# Designing a minibinder against a Nonlabens tyrosine phosphatase

The target was a CpsB/CapC family capsule biosynthesis tyrosine phosphatase from Nonlabens.

Target sequence: MSKNLKPILAHPERYRYIKSIDAYQDLKDRGFELQLNLLSLTEHYGEDSFQKAKSLLDKGMYEFIGTDAHKPSHLKKIKTIKIKKNQIDSIKKLVENHKLIFNI

Starting binder sequence: SRRFVRSLLNARDSLLEALEEIDDDSEQVKGLKRFLRELKEKAEKAAREGDREELKRLARRFLDQFGEILEIFADHDGGFAPFPDTFVFFPNN

The two are predicted to dock like this:
Amino acid sequence: MSKNLKPILAHPERYRYIKSIDAYQDLKDRGFELQLNLLSLTEHYGEDSFQKAKSLLDKGMYEFIGTDAHKPSHLKKIKTIKIKKNQIDSIKKLVENHKLIFNI
Amino acid sequence: SRRFVRSLLNARDSLLEALEEIDDDSEQVKGLKRFLRELKEKAEKAAREGDREELKRLARRFLDQFGEILEIFADHDGGFAPFPDTFVFFPNN
């Protein structure tokens, strides 16, 4: 019995060696799915990760969201996140993917 | 699980608080506020009764409204919407 699993890259916005959106697209073309770390949108992991997360979200390139938020300071940072109108479709896609994961 | 219910209610609290701050008395916004108020009571009841299927149904209804709620915020705040807490996207990393 064959299992077809797509590998998921967690927090690819934190990978310093990836320098362009085209490089992220190459990974997706090879079958990788991308998981956003929500704290990246708060600058928690620095400006480079923040700009990459914004760009990938703008382009609808993430499939999943994860978070390591487990401290009050993390939750406070998450409350500062603002979503642009042009990113709302990307967020809707992520919500639909998570509904499938929750079997909802 | 209590963590799931807590996350759902935290997200609900954040969205309802934000919706009550916008100056919009449309039937759409009134309906969303009413839905969020009722969601708390129904989720707490389902949790006390151990009704996991009702909790899943309530979570689905909440997530179905999430995109509409974000668009309402963006329309009222120059193209920006708040990202509510971590309510919608995961159990764990």

All structures and binding outcomes here were predicted by computation, and none was measured.

## Round 1

Changing the binder's glycine 67 to glutamine severely compromised predicted affinity. Gly67, in helix 3, had only grazed the target's Ile88 and Lys92. The variant could not be placed reliably on the target, so no contacts explained the loss, and the starting design was retained.

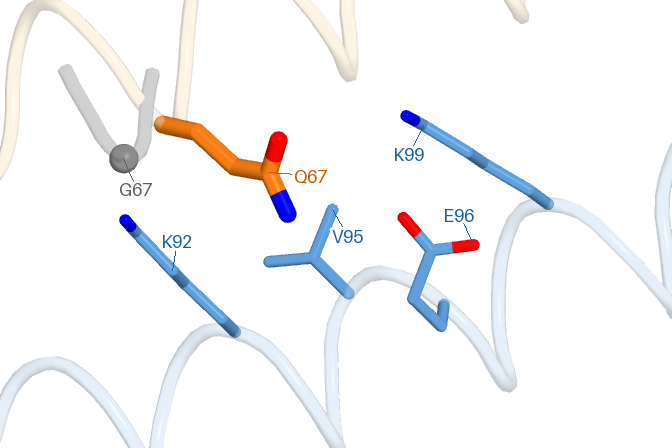
Glycine 67 to glutamine, with the old residue gray, the new one orange, and the target's Lys92, Val95, Glu96 and Lys99 blue. Here and below, any dashes link polar atoms that lie close in one sampled model; the text follows the consensus of the predictions, so the two can differ.

## Round 2

Together, glycine 78 to aspartate and proline 91 to alanine appeared to improve modelled binding. Binder loop position 78 made no lasting contact before or after. In helix 4, Pro91 had rested on target Phe102, whereas Ala91 lay against target Ile65, Gly66 and Thr67.

The binder shifted, bringing its Phe4, Arg52 and Lys56 onto target Ile104 in place of its Arg60, while its Phe83 lost contacts with target Ile81 and Ile91. Both changes were carried forward, though neither could be credited alone.

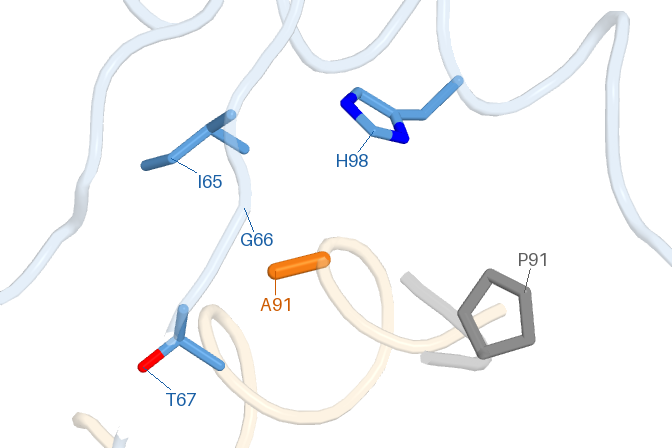
Proline 91 to alanine near target Ile65, Gly66, Thr67 and His98, with the old binder laid onto the new pose.

## Round 3

After glutamate 71 was changed to aspartate, predicted affinity was about the same. The shorter acid in helix 3 kept the salt bridge to target Lys92. It lost packing against target Ile88 but also escaped the like charge of target Asp89, effects that may have cancelled. Glu71 stayed.

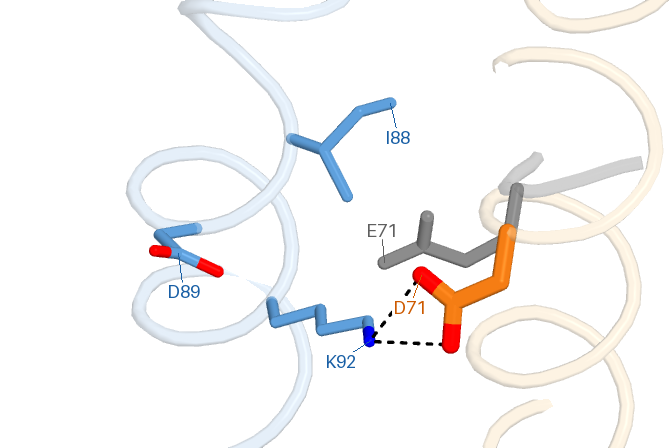
Glutamate 71 to aspartate beside target Ile88, Asp89 and Lys92.

## Round 4

Versus the best design so far, the lysine 56 to alanine variant was predicted to bind about equally well. Either residue at this helix 3 position met target Ile104, suggesting that the long, charged side chain was dispensable. The change was not kept.

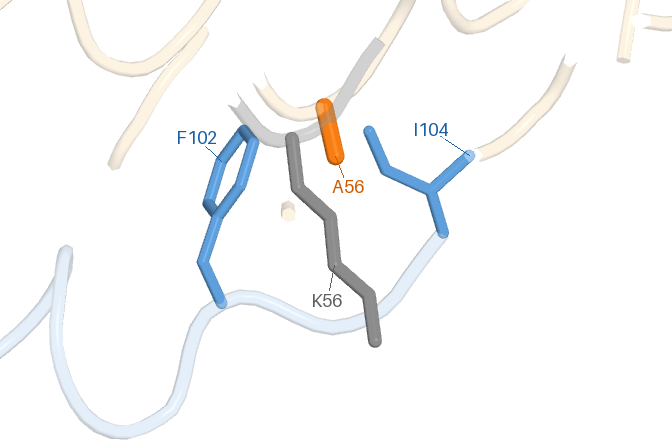
Lysine 56 to alanine beside target Phe102 and Ile104.

## Round 5

The serine 1 to glutamate change reduced predicted affinity and was dropped. At the binder's N-terminus, Ser1 had brushed target Ile104, while glutamate found no stable partner. Binder Phe87 also lost its packing on target Ile65, but the local contacts offered no clear explanation.

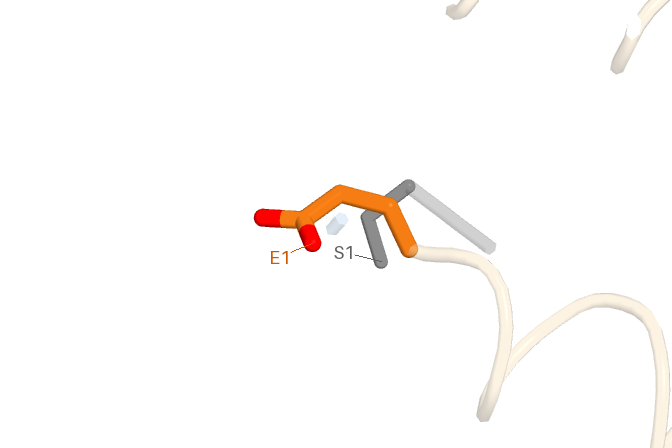
Serine 1 to glutamate, with no target residue near enough to be drawn.

## Round 6

Aspartate 64 to glutamine appeared to impair modelled binding greatly. Asp64, in helix 3, had formed a salt bridge with target Lys99 despite the nearby negative charge of target Glu96. Neutral glutamine held no steady contact, and the binder's Phe4, Arg52 and Lys56 came off target Ile104. The charge pair probably helped position the helix, and Asp64 stayed.

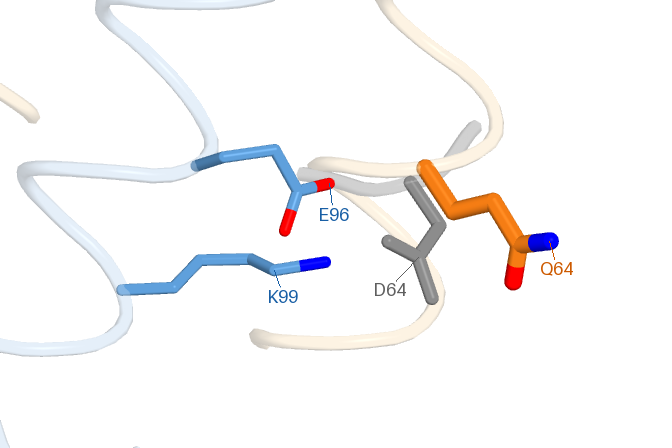
Aspartate 64 to glutamine beside target Glu96 and Lys99.

## Round 7

After alanine 81 was changed to valine, computed affinity was essentially unchanged. Alanine in this binder loop had skimmed target Ile81, and valine only skimmed target Lys79, Ile81 and Lys82, so its extra bulk probably buried little surface. The change was not adopted.

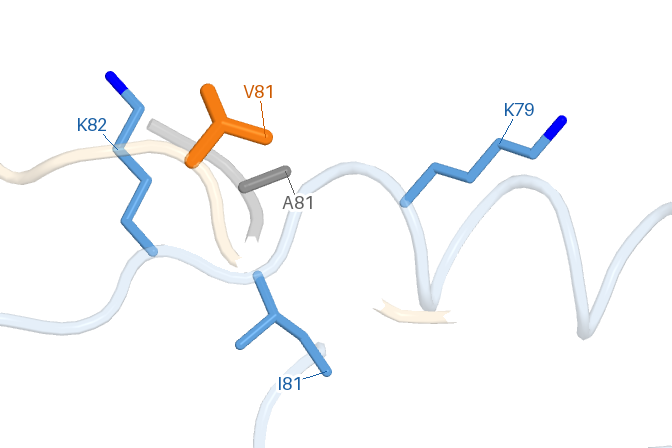
Alanine 81 to valine near target Lys79, Ile81 and Lys82.

## Round 8

Compared with the best design so far, the proline 82 to glycine variant was predicted to bind better. Pro82, in the binder's loop, had scarcely reached target Ile81, whereas Gly82 formed a backbone-to-backbone hydrogen bond with it. Binder Phe80 also gained packing and a backbone hydrogen bond with target Ile83. Glycine is flexible and has the amide hydrogen that proline lacks, either of which may have helped the backbones pair. The change was carried forward.

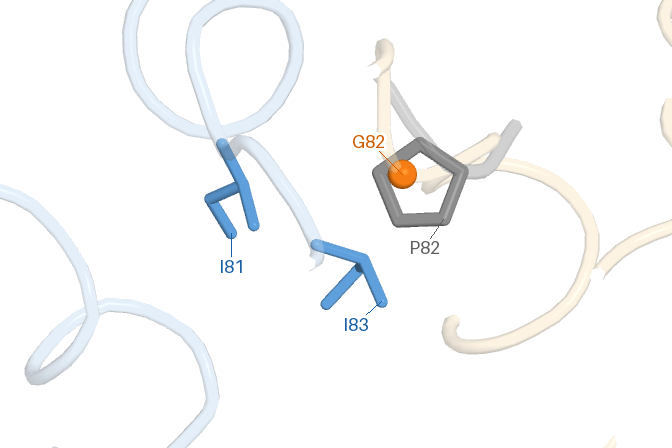
Proline 82 to glycine beside target Ile81 and Ile83.

## Round 9

The aspartate 78 to valine change sharply compromised predicted affinity and was discarded. Asp78 had lightly touched target Lys84 and Lys85. With valine, the binder took a different pose, and this loop residue grazed target Ile81 and Lys82 instead. An acid may have better suited the neighbouring lysines or the loop's shape, but such faint contacts left the cause uncertain.

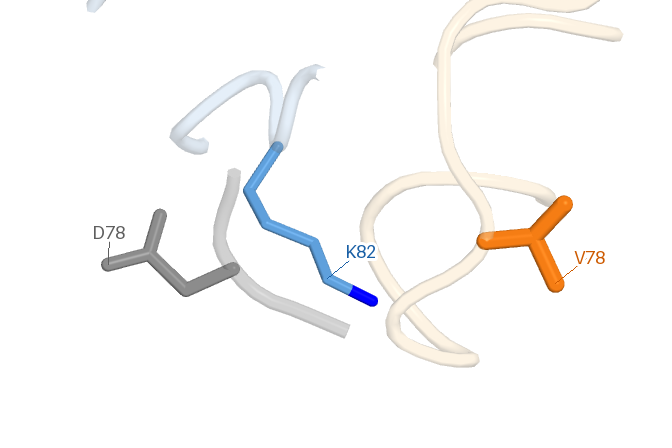
Aspartate 78 to valine near target Lys82, with the old binder laid onto the new pose.

## Round 10

Phenylalanine 89 to isoleucine appeared to weaken modelled binding severely. The ring of Phe89, in helix 4, had packed against target Phe102, which isoleucine hardly reached. The pose shifted, and binder Ala59 also left that target ring. A shorter, branched side chain seemed unable to replace the aromatic contact, and Phe89 stayed.

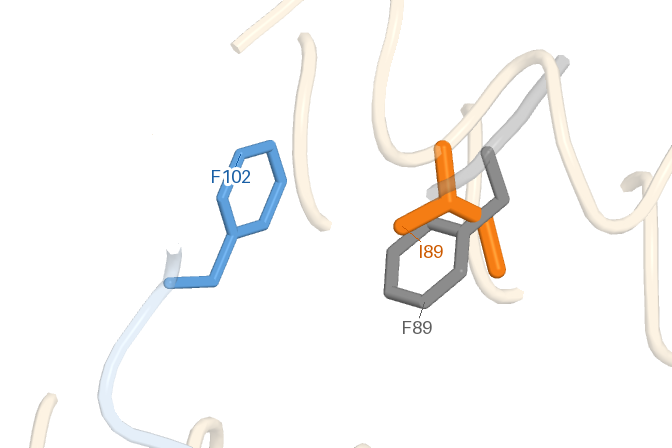
Phenylalanine 89 to isoleucine beside target Phe102.

## Round 11

After alanine 91 was changed to methionine, predicted affinity was much lower. Alanine had fitted against target Ile65 and Gly66, while methionine met target Gly66 and Thr67 in a shifted pose. The binder's Phe4 and Lys56 lost target Ile104, and its Ala59 lost target Phe102. There was probably too little room for a long side chain, and Ala91 was retained.

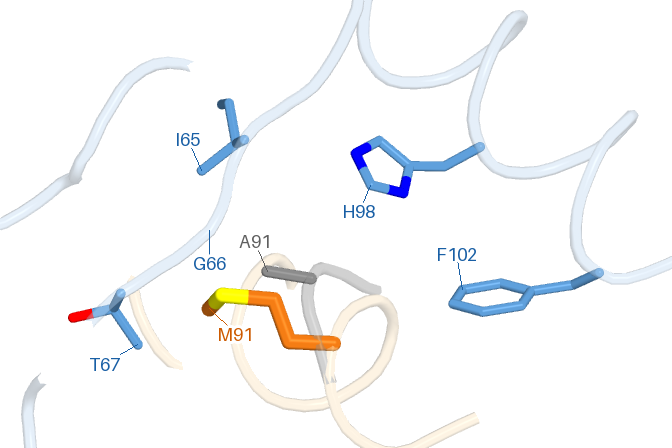
Alanine 91 to methionine among target Ile65, Gly66, Thr67, His98 and Phe102.

## Round 12

Against the best design so far, a variant combining phenylalanine 4 to leucine with glycine 79 to alanine was predicted to bind far worse. Phe4, in helix 1, had leaned on target Ile104, but leucine merely brushed target Phe102. In the loop, Gly79 had grazed target Lys82, Ile83 and Lys84, and alanine reached only the first. The smaller side chain or a stiffer loop could have been responsible, and neither change was kept.

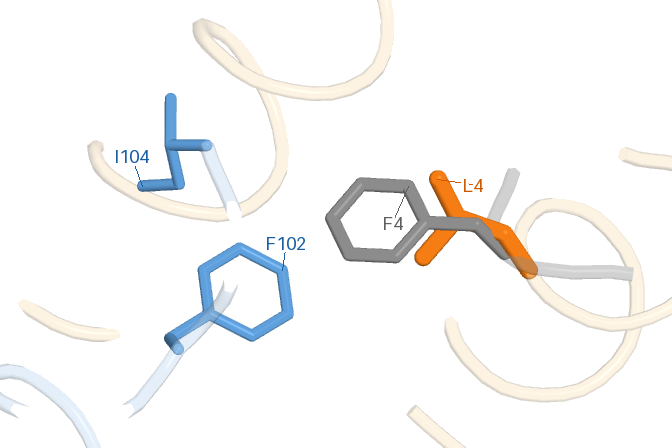
Phenylalanine 4 to leucine near target Phe102 and Ile104.

## Round 13

The paired changes alanine 74 to glutamate and valine 88 to tyrosine lowered predicted affinity. In helix 3, Glu74 kept contact with target Lys85 and added target Ile88. In helix 4, Tyr88 packed against target Thr67 and Leu75, where valine had skimmed target Leu38 and Ile78. Losses elsewhere, including binder Phe80's backbone bond to target Ile83, may have outweighed these gains. Both changes were dropped, with neither tested alone.

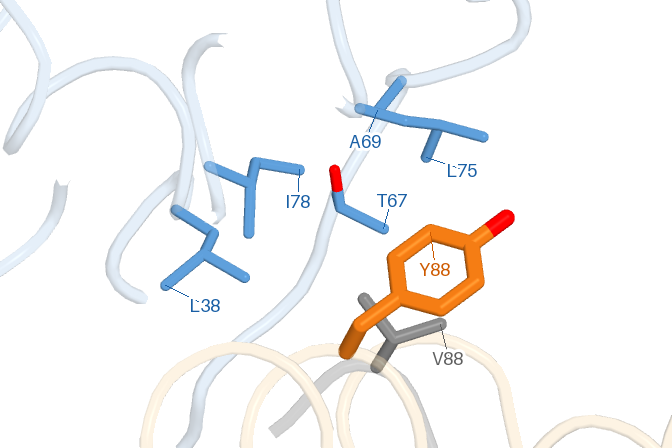
Valine 88 to tyrosine among target Leu38, Thr67, Leu75 and Ile78.

## Round 14

Arginine 60 to aspartate appeared to impair modelled binding. From helix 3, Arg60 had lain against target Lys99 and Phe102 and hydrogen-bonded to that lysine's backbone. Aspartate hardly touched either, probably because it was too short and could not donate the bond. Arg60 stayed.

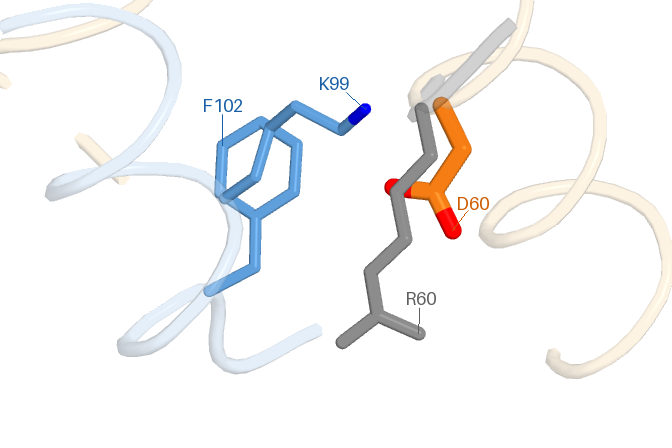
Arginine 60 to aspartate beside target Lys99 and Phe102.

## Round 15

After phenylalanine 90 was changed to methionine, predicted affinity was higher. This helix 4 position kept its packing on target Val95 and His98 and its backbone hydrogen bond to the histidine, but exchanged target Ile65 for Leu94. Binder Ala91 also gained target Thr67. A flexible hydrophobic chain may have fitted here better than a rigid ring, and the change was carried forward.

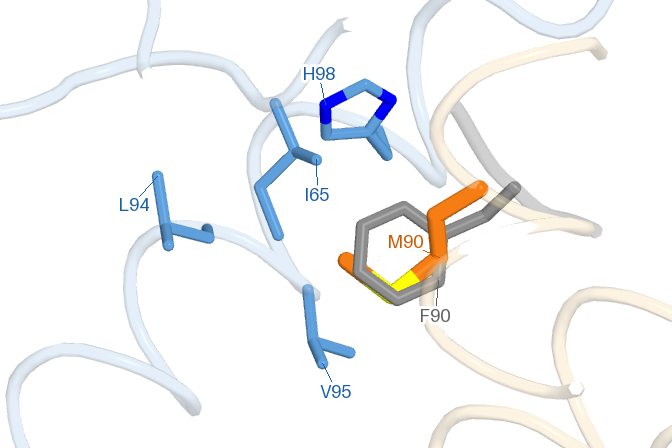
Phenylalanine 90 to methionine among target Ile65, Leu94, Val95 and His98.

## Round 16

Versus the best design so far, the arginine 52 to valine variant was expected to bind about as well. Both residues packed against target Ile104 from helix 3, suggesting that this contact needed no charge. The change was not kept.

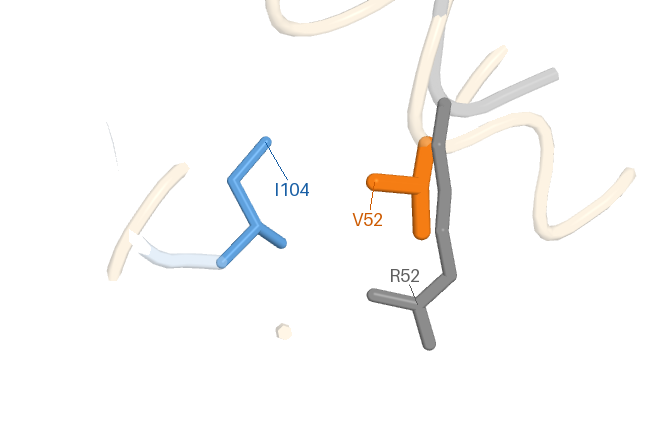
Arginine 52 to valine beside target Ile104.

## Round 17

The methionine 90 to serine change drastically compromised predicted affinity. Met90 had nestled against target Leu94, Val95 and His98, whereas the serine variant had no dependable placement. A small polar group presumably could not replace that hydrophobic packing, and Met90 stayed.

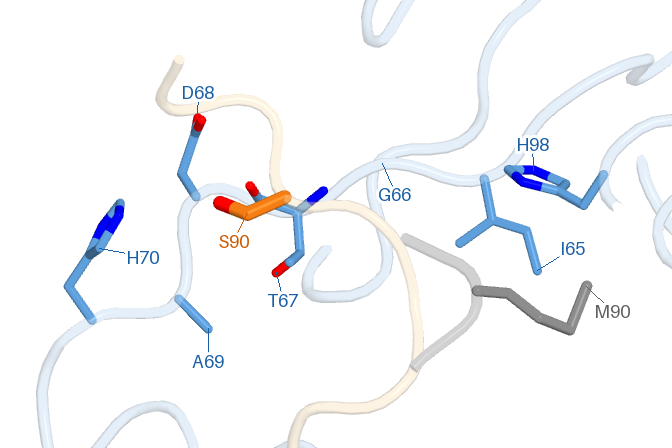
Methionine 90 to serine near target Ile65, Thr67, His70 and His98, with the variant laid onto the earlier design's pose.

## Round 18

Glycine 67 to glutamine, tried again, appeared to improve modelled binding and was kept. Glycine had only grazed target Lys92, while glutamine packed against target Lys92 and Val95 and hydrogen-bonded to target Glu96. Binder Val88 gained target Ile78, and binder Glu71 lost target Ile88. The same change had fared far worse in round 1, so the intervening changes may have settled the binder into a pose that could use it.

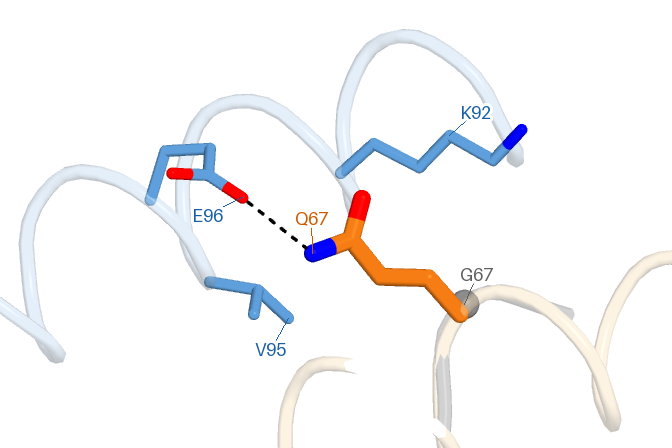
Glycine 67 to glutamine beside target Lys92, Val95 and Glu96.

## The final design

The overall best design came from round 18 and was predicted to bind far better than the start, with a confidently modelled interface. It carried glycine 67 to glutamine, glycine 78 to aspartate, proline 82 to glycine, phenylalanine 90 to methionine and proline 91 to alanine.

Final sequence: SRRFVRSLLNARDSLLEALEEIDDDSEQVKGLKRFLRELKEKAEKAAREGDREELKRLARRFLDQFQEILEIFADHDDGFAGFPDTFVFMANN

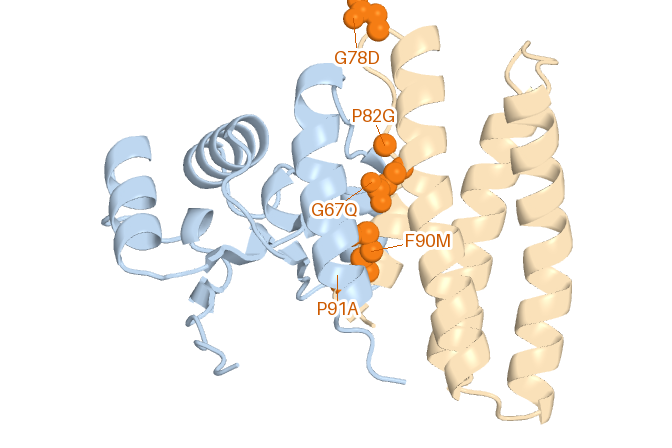
The whole final complex, with the target pale blue, the binder pale orange and side chains that differ from the start as orange spheres.

## What the target wanted from a binder

The predictions favored hydrophobic side chains of well-matched size. In helix 4, this meant aromatic Phe89 against target Phe102, flexible Met90 against target Leu94, Val95 and His98, and small Ala91 against target Ile65 to Thr67. Binder Phe87 covered target Leu38, Ile65, Ile83 and Ile91, and binder Phe4 covered target Phe102 and Ile104, though neither was tested alone.

Along helix 3, they favored polar partners for the target's helix: a long hydrogen-bond donor at 60 and an acid at 64 for target Lys99 and, once the other changes were present, glutamine at 67 for target Glu96. In the binder's loop, they preferred aspartate to valine at 78 and glycine to proline at 82. Binder positions 52, 56, 71 and 81 tolerated the substitutions tried.

The predictions argued against neutralizing the binder's Asp64, placing an acid at 1 or 60, trading the ring at 89 for a branched chain, making 90 small and polar, or putting a long side chain at 91.